# Binder substitutions on the strand-rich face of FlhE

The surface covered by the binder was built largely from strands and the loops beside them, with one helical residue at its margin. It was chemically mixed: arginines and glutamates lay among tryptophan, proline and aliphatic side chains, so a binder there had to satisfy charge and greasy surface together. The target was the flagellar protein FlhE from Pseudomonadaceae, and the binder an antibody Fv with a heavy chain (HC) and a light chain (LC). Structures and outcomes alike were computed by a structure prediction model, not measured, and may not reflect real binding.

Target sequence: MPGRERASVPLQPPDLARERRLAEVRWRFSLAPSAQVRAWLCHPQRCIELPHNWGRSDALTGLDAGQPLWFRFRLAPRAEPQPVGAIELIVEYR

Starting binder sequence: VH: DVKLVESGGGLVKLGGSLKLSCAASGFTFSDYWMSWVRQTPEKRLELVAVINNDGSNTYYPDTVKGRFTISRDNAQNTLYLQMSSLKSEDTALYYCARLEFIGSFNLSYWGQGTTLTVSS VL: DVVMTQTPLSLPVSLGDQASISCRSSQSYIRYNGGNNLHWYLQKPGQSPKLLIYKVSNRASGVPDRFSGSGSGTDFTLKISRVEAEDLGVYFCSQDLPTSLTFGGGTKLEIK

Predicted complex (target, then binder):
């Protein structure tokens, strides 16, 4: 049984990202202790699962940097709704 | 009211091991990410380790990766740093620091530090 | 990862002078959540470091308004409009990126 899903508001790229490609992304977000939450970082063409609430990845490398990015969170079944705080996303372009 | 007290520093020979502790009080320890930061004899500051609030994720710079292990006991409000294979460049004053969000993540509370000296 | 370079390494002043400390990062990162996570810390003699300025220009609680921060991209500046004896010590900049936190080498503010 899938748990509840929540998406962040889409994060719009800065103007300097137009005509660029994504390289490495870095993320950080806060959860309550012991929260059972799966997380993804999404581009219109692909989502990648985030194994931890803090990390970096090059798995979106090459995608159009002029597109929005957003987070998706899925609570485990029977988990209480939990706020996700302190979302940070930092993007390297090429 | 926030208090962080480091202990366990001392004199250790090259290649030796030592475990540092940091006792936390005055806040809900399990709500915060914690870190160890060291200050070298030249007064440079270097992040040594970070641990998130439940201990499920950690970070180490390459200089200590594989030799140092950060851990926490949220029931005892204590942060630890296990150090092994110690080198002369590990000689430093080691601070326990709370990582918190106030517009961004930063190190707003630091302990007084405990000194590690590595001798040949 | 990023290298943070501070200048000058030592800044002798007279009380009442204006002081300016520079911090440069080796690369610039783009933040979708806005701003830069460039912070300033002050370590007074015999004390641990304390947060002074966060996110370039925001004063931490209890920090007097004679301290101001500015900058963007790779170049950042801390200014003290009128140095007081309690301002003496070593100033560190830092850049906080997910999976890394790096410090500048420090600038010692001292009496001429």
């Amino acid at each position: 049984m899938p748990g509840r899903e929540r998406a962040s508001v889409p994060l719009q790229p800065p103007d300097l990202a137009r005509e660029r490609r994504l390289a490495e992304v870095r993320w950080r977000f806060s959860l309550a202790p012991s929260a059972q939450v799966r997380a993804w970082l999404c581009h219109p063409q692909r989502c990648i699962e985030l194994p931890h609430n803090w990390g970096r990845s090059d798995a979106l490398t090459g995608l159009d940097a002029g597109q929005p990015l957003w987070f998706r969170f899925r609570l485990a079944p029977r988990a209480e709704p939990q706020p996700v705080g302190a979302i940070e996303l930092i993007v390297e372009y090429r | 009211d926030v208090k962080l007290v480091e202990s366990g520093g001392g004199l250790v020979k090259l290649g030796g091991s030592l475990k540092l502790s940091c006792a936390a009080s005055g806040f809900t320890f399990s709500d915060y990410w914690m870190s160890w930061v060291r200050q070298t004899p030249e007064k440079r500051l270097e992040l040594v380790a970070v641990i998130n609030n439940d201990g499920s994720n950690t970070y180490y710079p390459d200089t200590v990766k594989g030799r140092f292990t950060i851990s926490r006991d949220n029931a005892q409000n204590t942060l630890y740093l296990q150090m092994s294979s110690l080198k002369s460049e590990d000689t430093a004053l080691y601070y326990c620091a709370r990582l918190e969000f106030i517009g961004s993540f930063n190190l707003s509370y630091w302990g007084q530090g405990t000194t590690l000296t590595v001798s040949s | 990862d990023v290298v943070m370079t501070q200048t000058p390494l030592s800044l002798p002043v007279s009380l009442g002078d204006q002081a300016s400390i520079s911090c440069r990062s080796s690369q610039s990162y783009i933040r979708y959540n806005g701003g830069n996570n460039l912070h300033w810390y002050l370590q007074k003699p015999g004390q641990s470091p304390k947060l002074l300025i966060y996110k370039v220009s925001n004063r931490a609680s209890g920090v007097p308004d004679r301290f101001s921060g500015s900058g963007s991209g790779t170049d950042f500046t801390l200014k003290i409009s009128r140095v007081e004896a309690e301002d003496l010590g070593v100033y560190f900049c830092s850049q906080d990126l997910p999976t890394s936190l790096t410090f500048g080498g420090g600038t010692k503010l001292e009496i001429k």

Numbering was sequential along each chain. On the target, the face comprised the strand segments R26 to R28, W54 to R56 and E88 to Y93, with loop residues around L11 to P14, S30 to P33 and H52 to N53. The starting binder, which served as the first reference, could not be placed on the target with confidence. Each candidate below was compared with the reference of its moment.

## LC Y32G

The first candidate replaced tyrosine with glycine at LC position 32, in CDR-L1. No reliable contact could be assigned to Y32 in the reference.

In summary, predicted binding to the target moved downward with LC Y32G, and the reference was kept. G32 had no dependable placement either, so the contacts could not explain the result. Glycine does remove the whole aromatic side chain, which may have mattered.

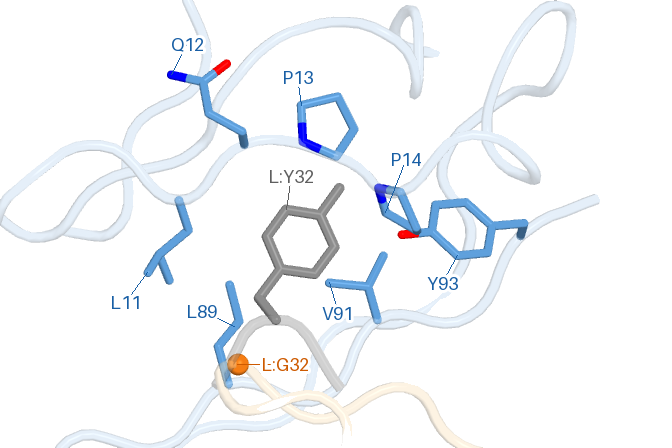
Close-up of LC Y32G, with the old side chain in gray, the new one in orange and target residues, including L11, V91 and Y93, in blue. Throughout, dashed lines are the polar contacts of just the one model drawn; the text goes by what most predictions agree on, which may be fewer bonds.

## LC N33Y

The next substitution, also in CDR-L1, exchanged a small polar asparagine for tyrosine at LC position 33. N33 had no confidently modelled contact in the reference.

LC N33Y was predicted to render the binder more potent at binding the target, and the candidate became the new reference. Y33 was modelled against L11, I87 and E88 of the target, while its backbone paired with that of L89. The aromatic ring probably suited the aliphatic part of this surface better than the short amide.

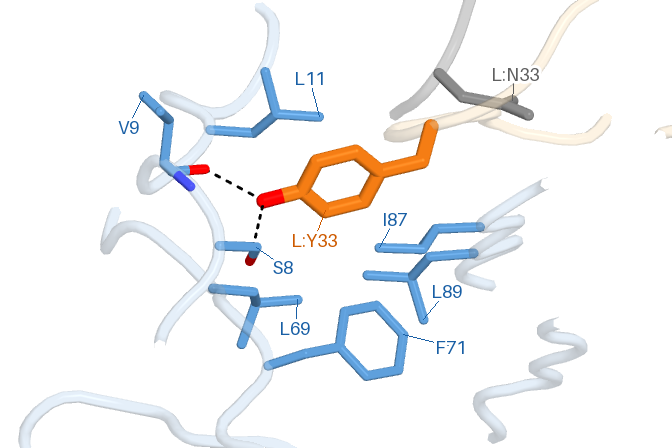
Close-up of LC N33Y, with target residues including L11, I87 and L89.

## HC F101W

In CDR-H3, phenylalanine at HC position 101 was replaced by the larger tryptophan. F101 had contributed a hydrogen bond from its backbone to target S30.

Owing to HC F101W, the complex was predicted to weaken, so the reference stood. W101 lay against S30 and L31, but the backbone hydrogen bond was no longer seen. Its loss may have outweighed the added surface, although the backbone of LC T99 gained a hydrogen bond to R56.

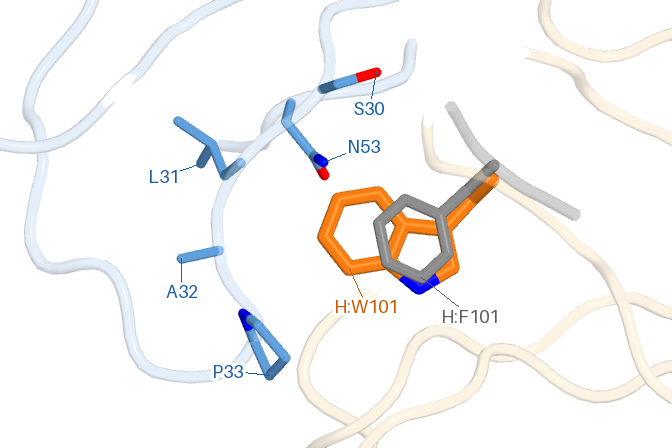
Close-up of HC F101W, with target residues including S30, L31 and N53.

## LC L97Y

The substitution at LC position 97, in CDR-L3, put tyrosine in place of leucine. L97 had packed against target I90, one aliphatic side chain on another.

So, for the LC L97Y variant versus the reference, the variant was expected to bind more weakly, and it was not carried forward. Y97 had no confident placement, and the packing on I90 was not retained. The bulkier, more polar side chain may have been less suited to this aliphatic spot.

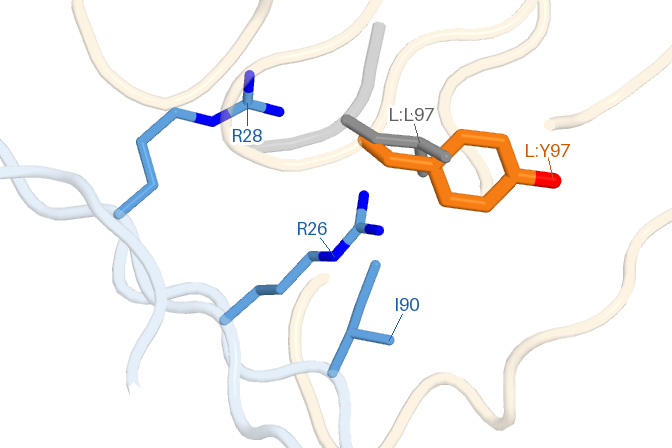
Close-up of LC L97Y, with target residues R26, R28 and I90.

## HC W33Y

At HC position 33, in CDR-H1, tryptophan gave way to tyrosine. W33 had packed against N53 and W54 of the target.

The predicted outcome of HC W33Y was a gain in binding to the target, and this candidate became the reference. Y33 stayed against W54 and formed a hydrogen bond to N53. An aromatic ring with a polar hydroxyl plausibly suited this pair of neighbors better than the larger indole. The gain came even though the salt bridge between LC D1 and R26 disappeared.

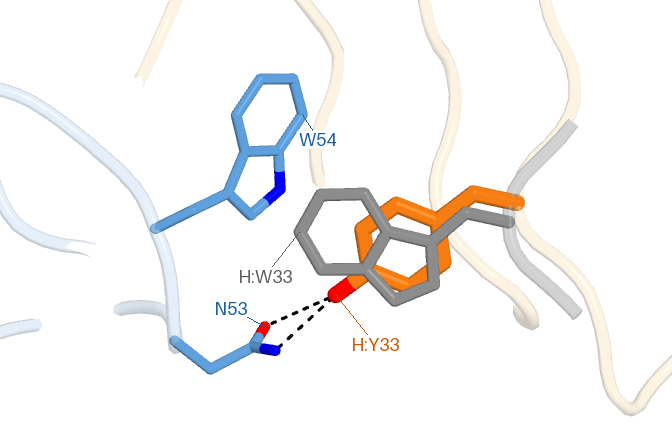
Close-up of HC W33Y, with target residues N53 and W54.

## LC T99D

Threonine at LC position 99, in CDR-L3, was replaced by aspartate, introducing a negative charge. In the reference, T99 packed against G55 and R56.

Once LC T99D had been assessed, the binder was predicted to perform about like the reference, which was therefore retained. D99 formed salt bridges with R26 and R56 and packed on W54 and G55. Opposite charges made these contacts reasonable, but they brought no clear predicted benefit; the contacts do not show why.

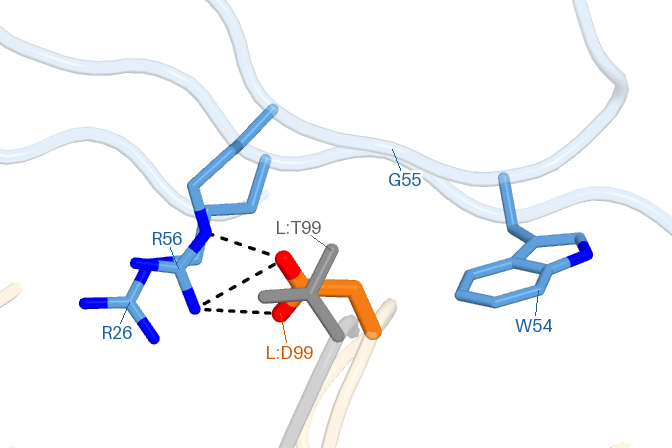
Close-up of LC T99D, with target residues R26, W54, G55 and R56.

## LC T99F

The same threonine, still packed on G55 and R56 in the reference, was next replaced by phenylalanine.

In summary, predicted binding to the target went downward with LC T99F, and the reference did not change. F99 touched a broader patch, spanning R26, W54, G55 and R56, while packing between HC D31 and P33 was lost. The large hydrophobic ring may have been a poor match for a patch containing two arginines.

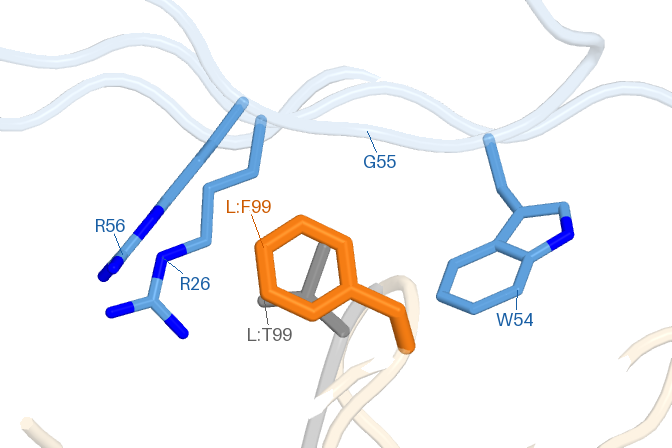
Close-up of LC T99F, with target residues R26, W54, G55 and R56.

## HC Y33F

This candidate returned to HC position 33 and exchanged tyrosine for phenylalanine, which removes only the hydroxyl. Y33 had bonded to N53 and packed on W54.

HC Y33F was predicted to render the binder less potent at binding the target, so Y33 was kept. F33 still packed on W54 but lacked the hydrogen bond to N53. That loss is a likely reason, since the ring remained. New packing by HC Y59 on R56 and by HC F101 on R28 and N53 did not compensate in the prediction.

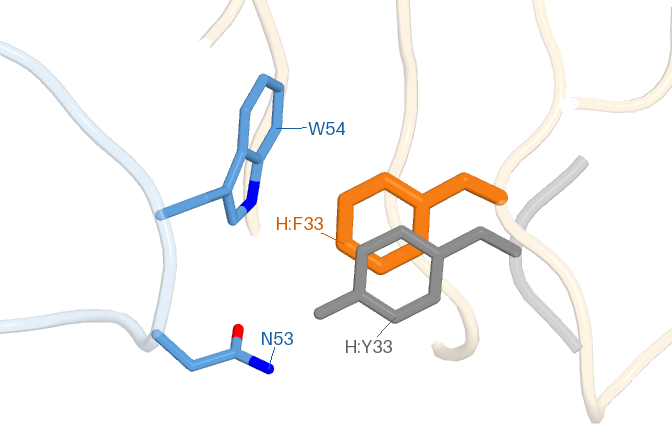
Close-up of HC Y33F, with target residues N53 and W54.

## LC I30E

In CDR-L1, isoleucine at LC position 30 was replaced by glutamate, turning a hydrophobic side chain into a charged one. I30 had paired backbone to backbone with V91 and packed on Y93.

Owing to LC I30E, the complex was predicted to strengthen, and the candidate became the reference. E30 made only slight contact with V91, and packing by LC Y32 on Y93 was also lost. The modelled contacts therefore do not explain the gain.

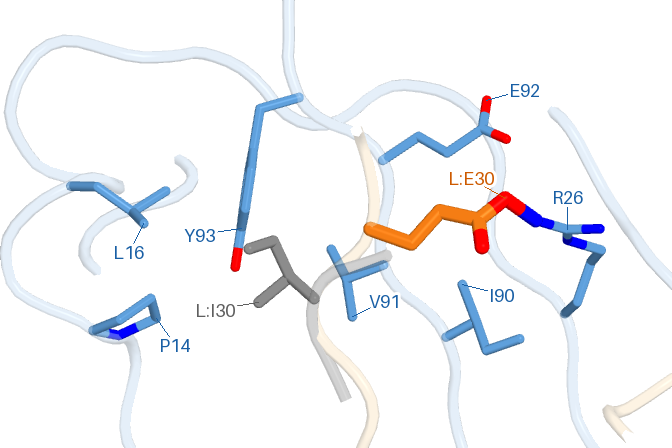
Close-up of LC I30E, with target residues including L16, R26, V91 and Y93.

## HC N57Y

At HC position 57, in CDR-H2, asparagine was replaced by tyrosine. N57 had packed on H52 and W54, and its side chain had formed a hydrogen bond to the backbone of W54.

So, for the HC N57Y variant versus the reference, the variant was expected to bind far more weakly, and N57 was retained. No confident placement was found for Y57. The much larger side chain may not have been accommodated where the compact amide had been.

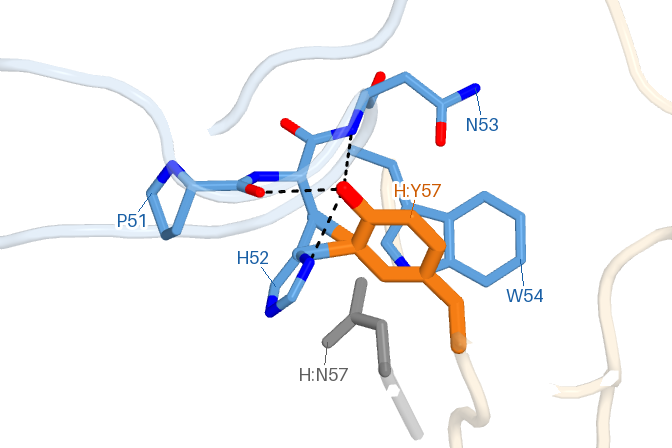
Close-up of HC N57Y, with target residues including H52, N53 and W54.

## HC F105S

The substitution at HC position 105, in CDR-H3, replaced phenylalanine with serine. F105 had packed on R28 and W54.

The predicted outcome of HC F105S was a large loss of binding to the target, and the reference stood. S105 formed a hydrogen bond to R28, but the packing on R28 and W54 was gone. Losing the broad aromatic surface probably cost more than the small polar contact returned.

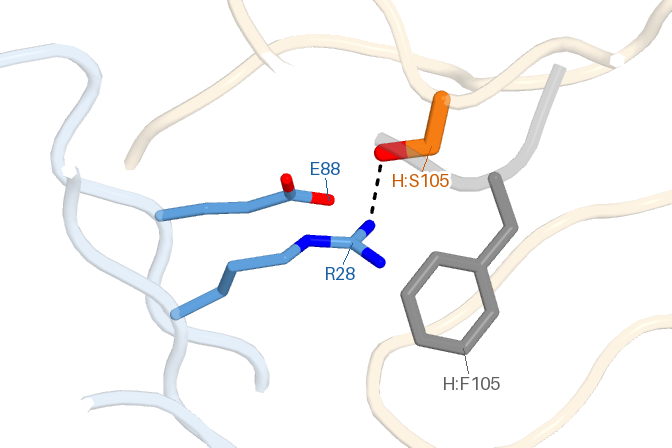
Close-up of HC F105S, with the old binder laid onto the new pose and target residues R28 and E88 drawn.

## LC R31M

Arginine at LC position 31, in CDR-L1, was replaced by methionine, which removes a positive charge. R31 had paired backbone to backbone with V91 and packed on Y93.

Once LC R31M had been assessed, the binder was predicted to outperform the reference, and it took that role. M31 kept both contacts and added packing on P14, a sensible match for an uncharged, hydrophobic side chain. Beside it, E30 now formed a salt bridge with R20 and a side-chain hydrogen bond to the backbone of Y93. Packing by LC L97 on I90 was lost.

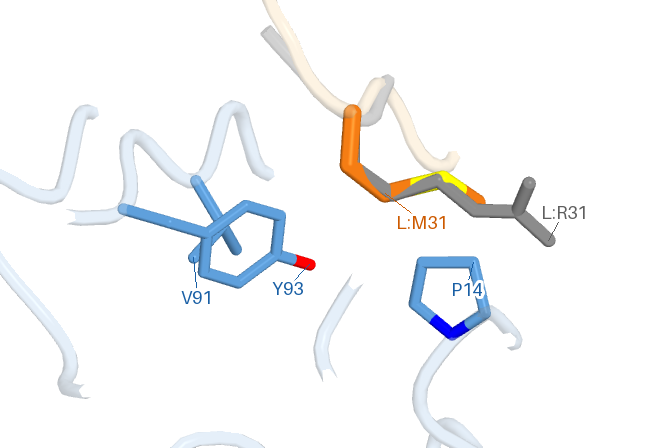
Close-up of LC R31M, with target residues P14, V91 and Y93.

## HC N57D

HC position 57 was revisited with aspartate, close to asparagine in size but negatively charged. In the reference, N57 still packed on H52 and W54 and bonded to the backbone of W54.

In summary, predicted binding to the target moved sharply downward with HC N57D, so N57 remained. D57 could not be placed confidently. Because the two side chains are so similar in size, the added charge is a likely cause.

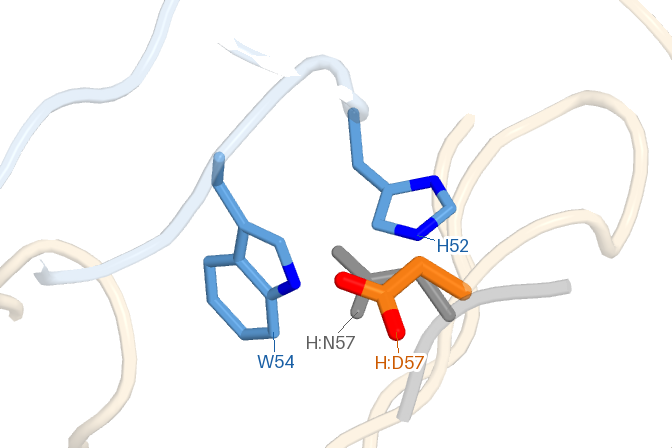
Close-up of HC N57D, with target residues H52 and W54.

## HC N57V

Valine was then placed at the same position, exchanging the polar amide, with its contacts to H52 and W54, for a compact hydrophobic side chain.

HC N57V was predicted to render the binder far less potent at binding the target, and the reference was unchanged. V57 still packed on H52 and W54, but valine's side chain cannot form the hydrogen bond to the backbone of W54. That missing bond probably contributed, as may the loss of the salt bridge between LC E30 and R20.

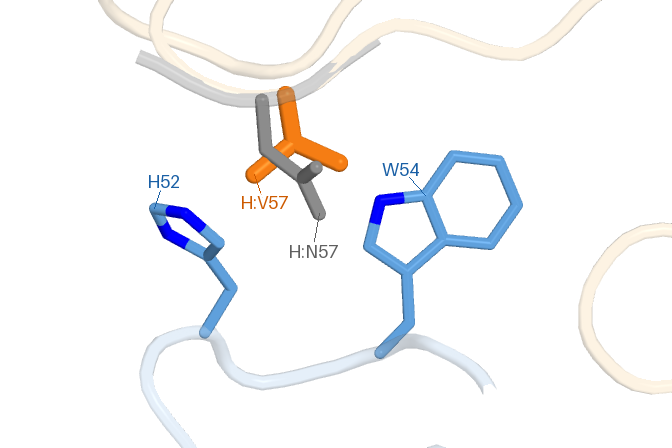
Close-up of HC N57V, with target residues H52 and W54.

## LC Y32H

At LC position 32, tyrosine was replaced by histidine. In the current reference, Y32 formed a hydrogen bond to E88 and packed on E88 and I90.

Owing to LC Y32H, the complex was predicted to weaken, and Y32 was kept. H32 packed on I90 only. The smaller ring's lost contact with E88 is a plausible reason, despite new packing on I90 by LC Y29 and L97.

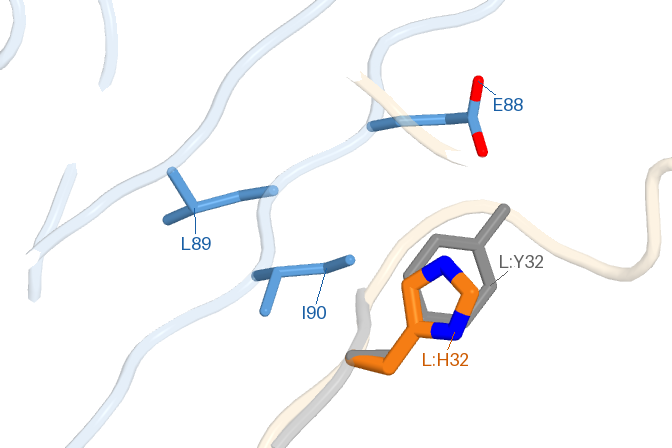
Close-up of LC Y32H, with target residues E88, L89 and I90.

## LC Y29M

Tyrosine at LC position 29, also in CDR-L1, was replaced by methionine. Y29 had made only marginal contact with R26, I90 and E92.

So, for the LC Y29M variant versus the reference, the variant was expected to bind far more weakly, and it was set aside. M29 had no lasting contact with the target, and neighboring E30 lost its bonds to R20 and the Y93 backbone. The slight contacts of Y29 itself do not account for so large an effect.

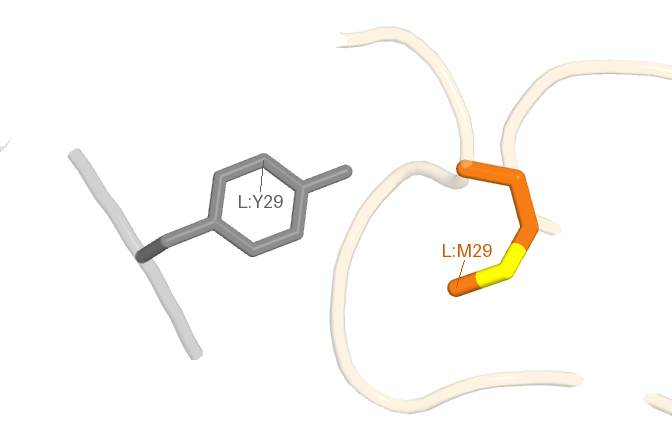
Close-up of LC Y29M, with the old binder laid onto the new pose and no target residue close enough to be drawn.

## HC N57E

Glutamate, longer than asparagine and negatively charged, was placed at HC position 57, where N57 had packed on H52 and W54 and bonded to the latter's backbone.

The predicted outcome of HC N57E was a large loss of binding to the target, and the reference was retained. E57 had no confident placement. Its charge, its extra length or both may have been unsuited to this site.

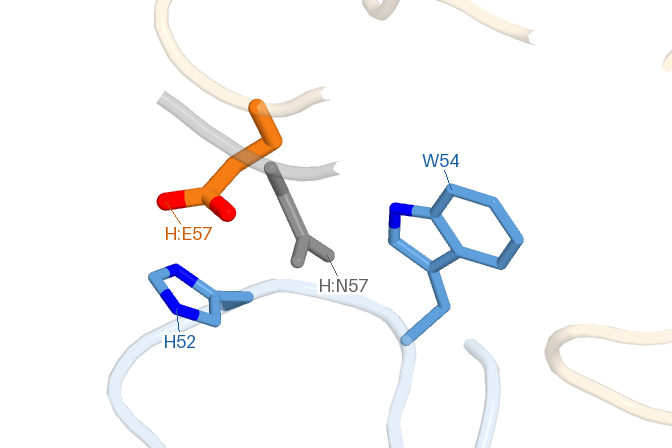
Close-up of HC N57E, with target residues H52 and W54.

## The overall best design

The best design was the candidate that introduced LC R31M. It carried HC W33Y with LC I30E, R31M and N33Y, and was predicted to bind far better than the starting binder, with an interface now modelled confidently.

Final binder sequence: VH: DVKLVESGGGLVKLGGSLKLSCAASGFTFSDYYMSWVRQTPEKRLELVAVINNDGSNTYYPDTVKGRFTISRDNAQNTLYLQMSSLKSEDTALYYCARLEFIGSFNLSYWGQGTTLTVSS VL: DVVMTQTPLSLPVSLGDQASISCRSSQSYEMYYGGNNLHWYLQKPGQSPKLLIYKVSNRASGVPDRFSGSGSGTDFTLKISRVEAEDLGVYFCSQDLPTSLTFGGGTKLEIK

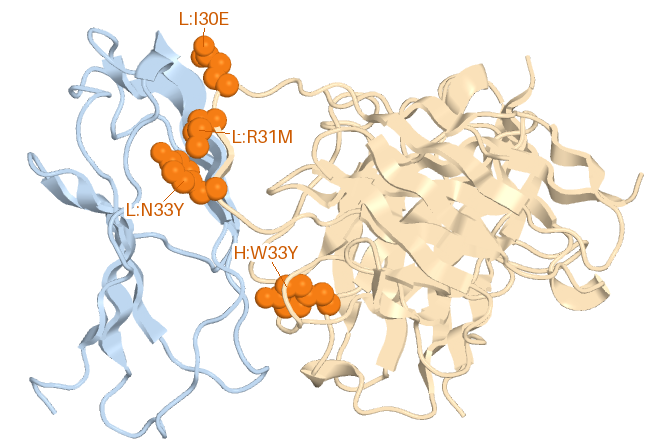
The whole final complex, with the target in pale blue, the binder in pale orange and the side chains that differ from the start shown as orange spheres.

## What this target wants from a binder

On the heavy chain, the predictions favored a compact, neutral amide at position 57, packed on H52 and W54 and bonded to the W54 backbone. Tyrosine, valine, aspartate and glutamate were all expected to be much worse, so bulk, charge and loss of the polar group are best avoided there. Position 33 favored tyrosine, whose ring met W54 and whose hydroxyl probably served N53; neither tryptophan nor phenylalanine did as well. Position 105 favored an aromatic side chain over serine against R28 and W54. At position 101, phenylalanine was preferred to tryptophan.

On the light chain, tyrosine was favored at position 32, where it met E88 and I90, and at position 33, against the aliphatic surface around L11 and L89. Methionine at position 31 was favored over arginine beside P14 and Y93. Glutamate at position 30 was favored over isoleucine, though its salt bridge with R20 appeared only after R31M, so the reason for its initial gain remains open. Tyrosine at position 29 was strongly preferred to methionine without a clear explanation from its contacts.

Position 99 tolerated threonine or aspartate about equally but disfavored phenylalanine, so extra charge pairing or contact area did not by itself promise improvement. Leucine was favored over tyrosine at position 97, although its packing on I90 was absent from the final model. The final model also placed LC D96 in a salt bridge with R28 and LC N37 in a hydrogen bond to E88; neither position was varied, so their importance is untested. Overall, the predictions favored aromatic and hydrophobic packing joined to well-placed polar groups.